The target is phosphatidylethanolamine-binding protein from Ecdysozoa.

Target sequence: MTGLWFFAIIFCVNNFVPVQLEKTLEDHFLKHEVVPDVLSTAPAEYLYVNYRSGAVVNTGNELTPTLVKDIPHVWWDSADHQKLYTVAFVDPDAPSRISPSSRAFLHWLVGNVPGNNVMLGDVIAEYIGSGPGEGSGLHRYVFLVYEQPSELVFMETRVNNTSTENRASFSISAFAEKYDLTLVAGNFYQAAYDDYVPILHEQLGLS

Starting nanobody, numbered sequentially along the chain: QVQLVESGGGLVQPGRSLRLSCAASGYLPPISAMAWYRQAPGKQRELVASILSSGLARYADSVKGRFTISRDNGKNTVYLQMNSLKPEDTAVYYCNVQSPQYWGQGTQVTVSS

Co-folded model of the target and the binder:
Amino acid sequence: MTGLWFFAIIFCVNNFVPVQLEKTLEDHFLKHEVVPDVLSTAPAEYLYVNYRSGAVVNTGNELTPTLVKDIPHVWWDSADHQKLYTVAFVDPDAPSRISPSSRAFLHWLVGNVPGNNVMLGDVIAEYIGSGPGEGSGLHRYVFLVYEQPSELVFMETRVNNTSTENRASFSISAFAEKYDLTLVAGNFYQAAYDDYVPILHEQLGLS
Amino acid sequence: QVQLVESGGGLVQPGRSLRLSCAASGYLPPISAMAWYRQAPGKQRELVASILSSGLARYADSVKGRFTISRDNGKNTVYLQMNSLKPEDTAVYYCNVQSPQYWGQGTQVTVSS
């Protein structure tokens, strides 16, 4: 009885588990509930997000606010220099994952991006790194790329990196619907409070 | 460093027209959006119209069909033609350039009998 069970377990692990061991981008977005908390469907493509600190975003890995304080390099395999894209970066867990009363907090938004040249885009919200409050636990920090139907005029009030004005209660799904954007790529990490957070809060005028 | 100077504001009667101008001095990146905002007393500042260097423009619903934004890229100047003015259009109007963001000092528009 145990011998058949051990053979079935080993065989099931090898043949049954290939689907579970082939952790897709979608599987990570579902596991961490980025679907449905931020998106109705997972992105089809992995977004590469690398920081100068050496931090690499990898579908829910824990990073620190210190490691992600500076604007990252982002790219995706299907980026086409003849197309325009919107890059977004949001925290759905403001002020916390348990009580997200200000979902979502807008950390970065750039439109009219030619291919993967994000620095050539129309900056709607300047990048700010992770600033999760002390004791609020892990927040998810979600990067998304959308393809635009054309060059667009964005009517959103612009926000610089010293202001939180208009950053709270942002809906990326409502924004994407408003401008007929099509989701292409995404990635995310998690972060909790560290010693950089008070520095970021001072930069934002939060004391 | 860019400086924005608005002109063309004033007091007008309802139904009349005004044309605002905003000249940018200094270097603008080749792909700079320019916009007009307004702030009425006791209200939040709101976007009125925005225009890309391509000439593509968009308007707030409250001014659509009455206001026209235009720009002269050779002069780095943006204009707001305001027709059929209403008392609700009374505000300080600000010129804006995105990224890096620059603001003018504002020009008062008052629509009153």

All structures and binding effects described here are computed predictions, and none has been measured.

What does S99→H, in CDR3 of the starting nanobody, do to binding?

Prediction: The substitution is expected to impair binding severely. Binder S99 only grazes target V123, and with histidine in its place the nanobody has no reliable modelled pose. The larger ring may be hard to accommodate in this design, but so light a contact does not explain the loss. The starting design remains the running best.

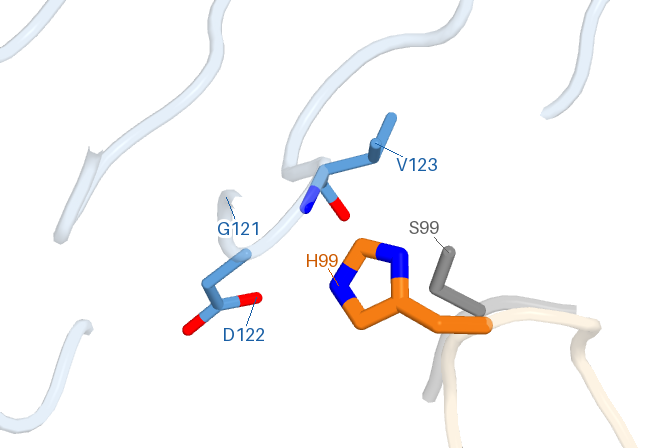
S99→H is overlaid on the earlier pose near target G121, D122 and V123, with the old side chain gray, the new one orange and target residues blue. Only one of the repeated predictions is pictured each time, with dashes for its possible hydrogen bonds; some don't hold up in repeat predictions, and the text doesn't count them.

How does the complex respond to L56→I in CDR2?

Prediction: This mutant is predicted to destabilize the complex greatly, and it is dropped. Binder L56 rests against target V153, whereas the I56 mutant cannot be placed with confidence. Isoleucine is just as hydrophobic but branches closer to the backbone, which suggests that shape matters at this position.

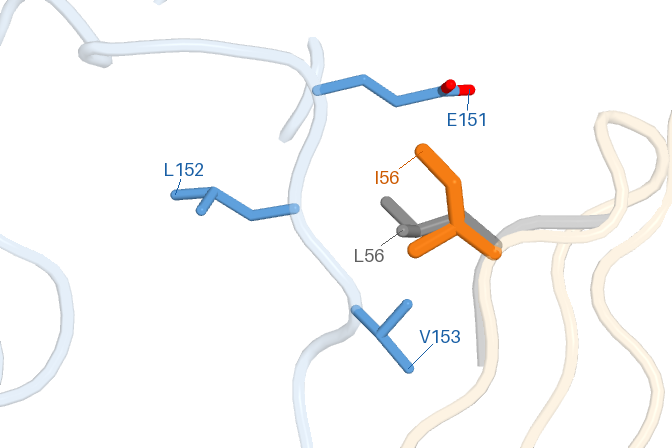
L56→I is overlaid on the earlier pose beside target E151, L152 and V153.

What follows from Q98→K in CDR3?

Prediction: Binding is predicted to be badly impaired, so glutamine stays. Binder Q98 forms a hydrogen bond with target R158, and the lysine mutant finds no dependable pose. Glutamine's amide can accept a hydrogen bond from arginine. A charged lysine cannot, and it probably adds repulsion between two positive groups.

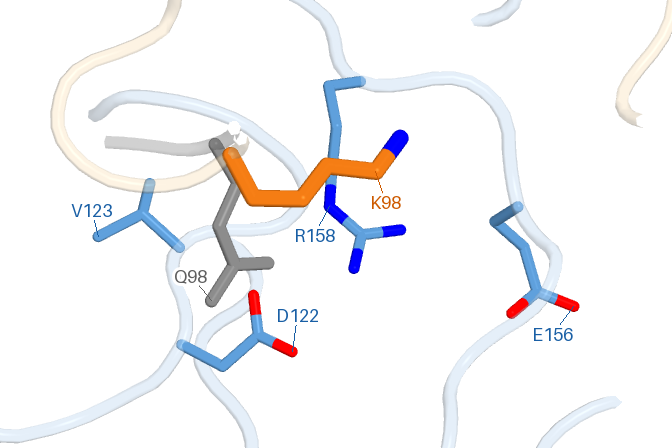
Q98→K is overlaid on the earlier pose with target D122, V123, E156 and R158.

What is the effect of R58→F in CDR2?

Prediction: A large destabilization of the complex is predicted, and the running best is unchanged. Binder R58 lies against target V153 and M155, while the F58 mutant has no well-defined placement. Phenylalanine might seem a natural partner for these nonpolar residues. However, arginine's flexible hydrocarbon stem can also cover them, while leaving a charged tip for the solvent, and a rigid ring may fit less well.

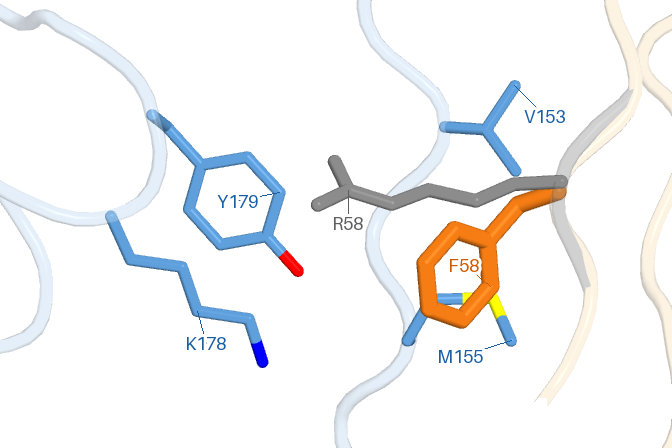
R58→F is overlaid on the earlier pose near target V153, M155, K178 and Y179.

How does the CDR3 mutant Q101→N fare?

Prediction: It is predicted to impair binding sharply and is set aside. Binder Q101 makes only glancing contact with target R158, yet the asparagine mutant yields no trustworthy pose. The amide survives on a side chain one carbon shorter, so reach may matter, although the original contact hardly accounts for an effect this large.

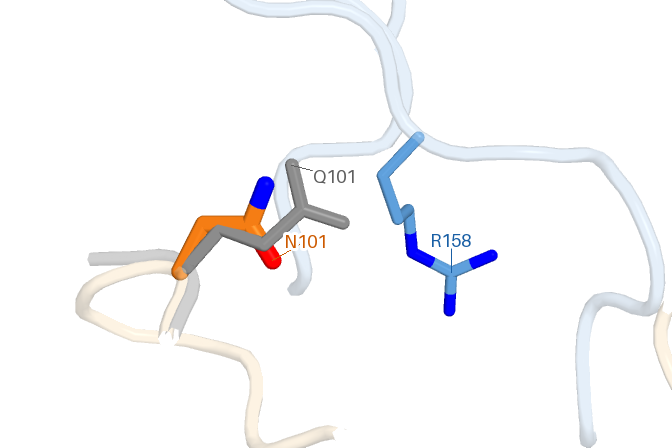
Q101→N is overlaid on the earlier pose next to target R158.

What happens with S50→V in CDR2?

Prediction: Valine is expected to destabilize the complex greatly, so serine is retained. Binder S50 just brushes target V153 and M155, and with V50 the arrangement of the two proteins becomes uncertain. Although those target residues are hydrophobic, there may be too little room here for anything bulkier than serine.

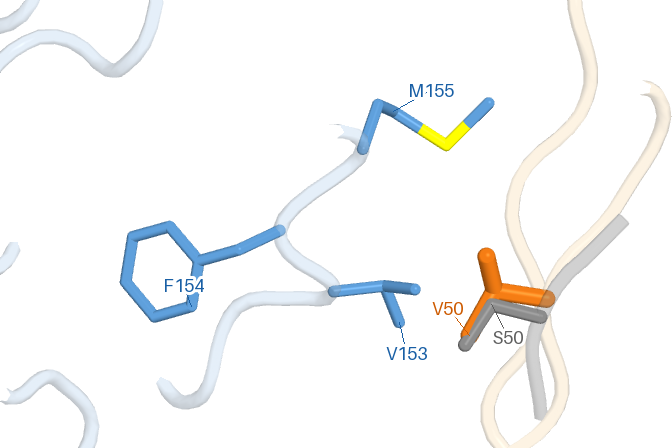
S50→V is shown with target V153, F154 and M155.

How does L52→V, also in CDR2, affect binding?

Prediction: The substitution is predicted to impair binding heavily, leaving the starting design as the running best. Binder L52 sits against target E151 and V153, but the valine mutant does not settle into a convincing pose. The shorter side chain probably cannot cover the same stretch of this target loop.

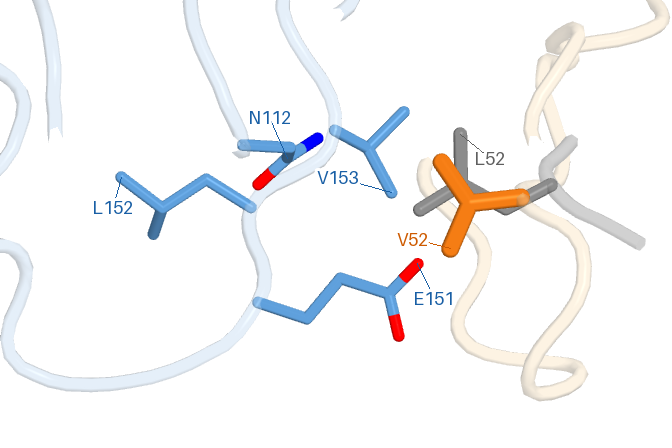
L52→V is shown with target N112, E151, L152 and V153.

What does L28→I in CDR1 do to the complex?

Prediction: It is predicted to stabilize the complex, and this mutant becomes the running best. Neither leucine nor isoleucine at binder position 28 keeps steady contact with the target. The gains appear elsewhere: binder I31 now meets target D122, binder L56 reaches target E151, and binder Q101 forms a hydrogen bond to the backbone of target R158. The effect therefore seems indirect, perhaps through a change in how CDR1 sits.

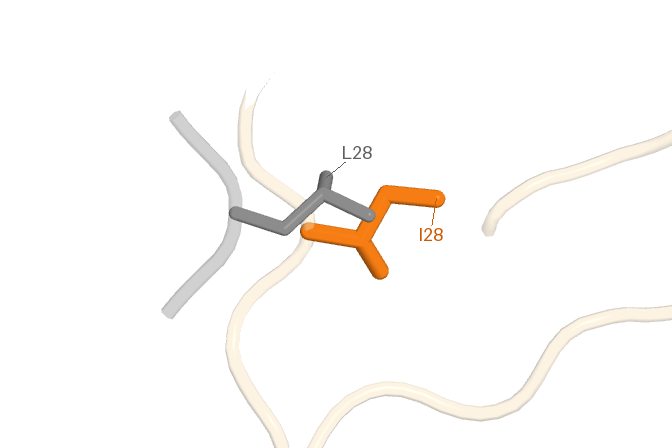
L28→I is shown with no target residue close enough to be drawn.

What does S99→H do when the nanobody already carries I28?

Prediction: On this background it is predicted to improve binding, making L28→I + S99→H the running best. Binder S99 only skims target D122 and V123. H99 instead presses against target V123 and E126 and forms a hydrogen bond with E126. Histidine suits such a mixed patch, offering a flat ring to the valine and a donor to the carboxylate.

The same substitution was strongly unfavorable in the starting design, so its predicted value depends on context. I28 may support a pose in which the ring can reach these partners.

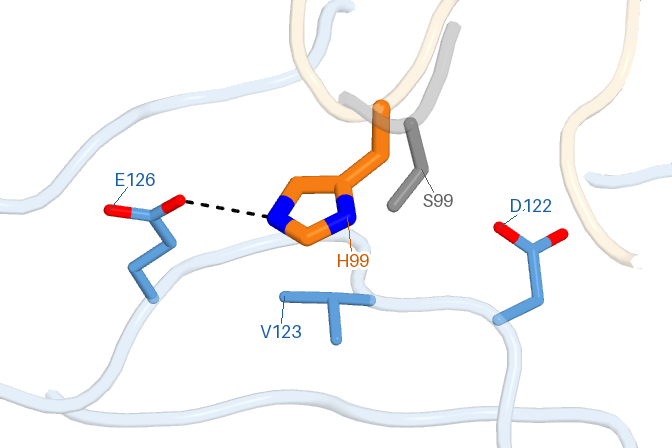
S99→H is shown with target D122, V123 and E126.

How does the running best respond to R58→Y in CDR2?

Prediction: The complex is predicted to be strongly destabilized, and arginine is kept. Binder R58 here contacts target V153, M155 and Y179, but no reliable pose emerges with tyrosine. Adding a hydroxyl to the ring gives the same result as phenylalanine did earlier. Both outcomes suggest a need for arginine's flexibility, reach or charge, without showing which matters most.

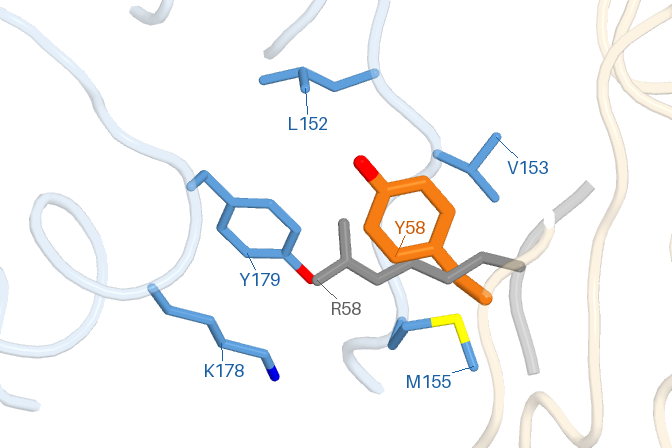
R58→Y is shown with target L152, V153, M155, K178 and Y179.

What comes of S54→E in CDR2?

Prediction: Glutamate is expected to impair binding severely, and the mutant is not carried forward. Binder S54 forms a hydrogen bond with target E151. The mutant adopts a different pose, in which E54 has no lasting contact with the target. Replacing a small hydroxyl donor with a carboxylate would remove that bond and bring two negative charges together, which plausibly explains the move.

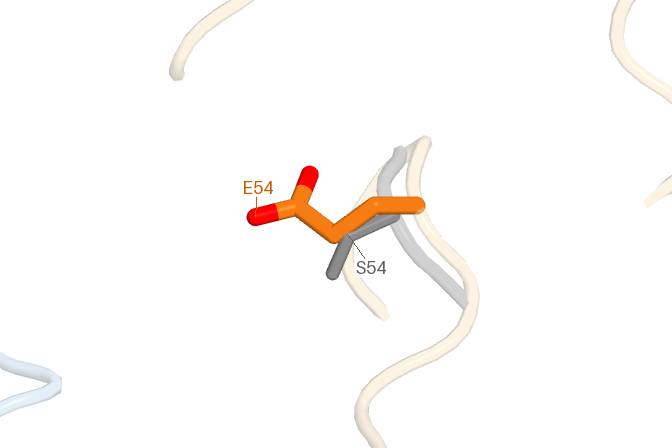
S54→E is shown with the old binder overlaid on the new pose and no target residue near enough to be drawn.

What is the outcome of L56→P in CDR2?

Prediction: Proline is predicted to destabilize the complex greatly, so the running best stands. Binder L56 now spans target E151, L152 and V153, and the proline mutant cannot be positioned with any certainty. Proline reaches less far and constrains the backbone. Taken with the isoleucine result, this suggests that the site favors leucine's particular shape.

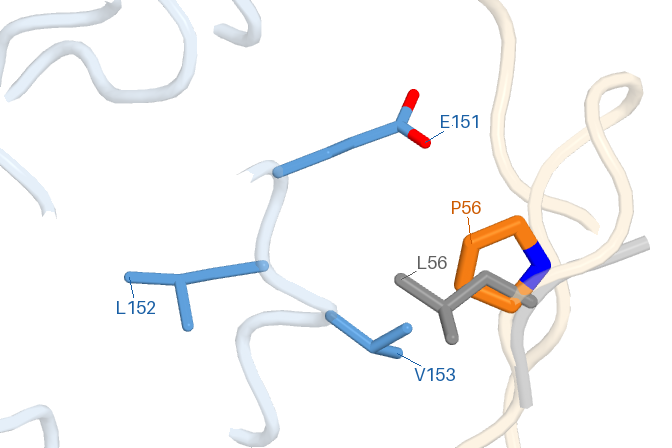
L56→P is overlaid on the earlier pose beside target E151, L152 and V153.

How does Y59→M in CDR2 change binding?

Prediction: Methionine is predicted to improve binding and joins I28 and H99 in the running best. At binder position 59, both the old and the new side chain make only marginal contact with target M155. Meanwhile, binder I31 gives up target D122 and gains target L120, a more natural partner for a nonpolar side chain. A small adjustment of the interface may be responsible, but the contacts at position 59 do not explain the gain.

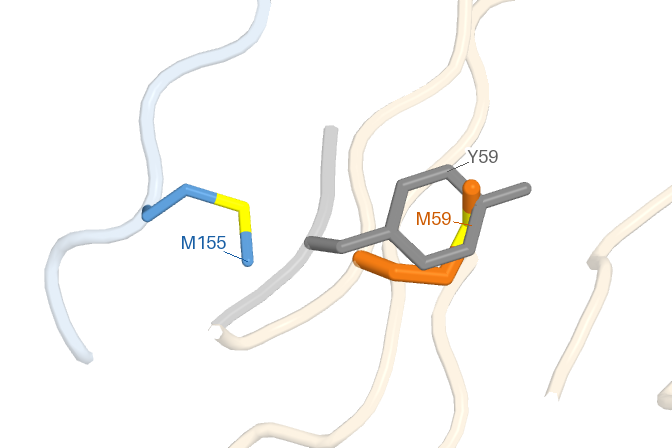
Y59→M is shown with target M155.

What results from I31→Y in CDR1?

Prediction: The substitution is expected to stabilize the complex, and the mutant takes over as the running best. Binder I31 lies on target L120 and G121, and Y31 keeps those same partners. Glycine has no side chain to shield the backbone, so a broad aromatic ring may cover this patch better than isoleucine does. That is an inference from shape, since no new partner appears.

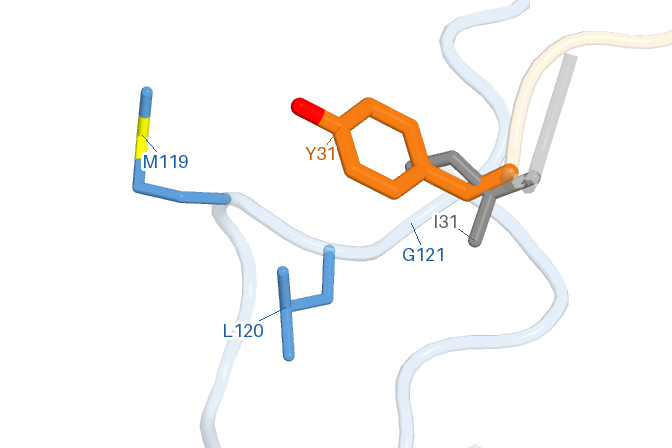
I31→Y is shown with target M119, L120 and G121.

What does S50→R in CDR2 do to the running best?

Prediction: Binding is predicted to be greatly impaired, and S50 is kept. The binder's serine sits at the very edge of contact with target V153 and M155, and the arginine mutant has no credible pose. Valine and arginine differ widely in chemistry, but both are larger than serine and both fare badly, which points to limited space.

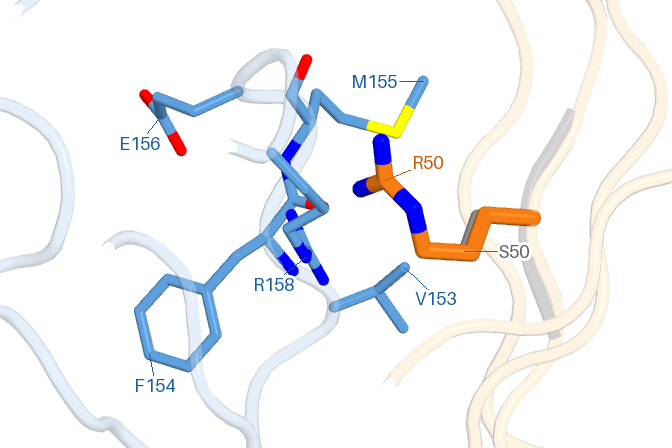
S50→R is overlaid on the earlier pose near target V153, F154, M155, E156 and R158.

The best design overall carries L28→I + I31→Y + Y59→M + S99→H. It is predicted to bind far better than the starting nanobody, and its interface is modelled with confidence.

Final sequence: QVQLVESGGGLVQPGRSLRLSCAASGYIPPYSAMAWYRQAPGKQRELVASILSSGLARMADSVKGRFTISRDNGKNTVYLQMNSLKPEDTAVYYCNVQHPQYWGQGTQVTVSS

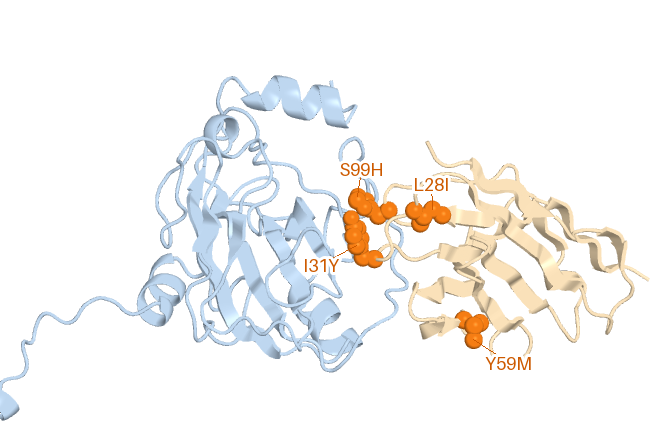
The whole final complex is shown with the target pale blue, the binder pale orange and the side chains that differ from the start as orange spheres.

Along the target loop from E151 to M155, the predictions favor keeping the nanobody's original contact residues. Binder L52 and L56 supply leucine-shaped surfaces around target V153, binder R58 lays a long, flexible side chain across V153 and M155, and framework L47, which was never varied, also covers M155. Binder S54 offers a small hydrogen-bond donor to target E151, and binder position 50 appears to need a small side chain.

At target R158, the predictions favor neutral glutamines: binder Q98 rests against it, and binder Q101 adds a hydrogen bond to its backbone. On the neighboring surface, they favor an aromatic ring at binder position 31 over target L120 and G121, and histidine at binder position 99 against target V123 and E126. That histidine helps only in designs that also carry I28. Both I28 and M59 are favored despite having little or no target contact of their own.

The predictions argue against like charges facing target E151 or R158, extra bulk at binder position 50, aromatic rings at 58, shorter side chains at 52 or 101, and isoleucine or proline at 56.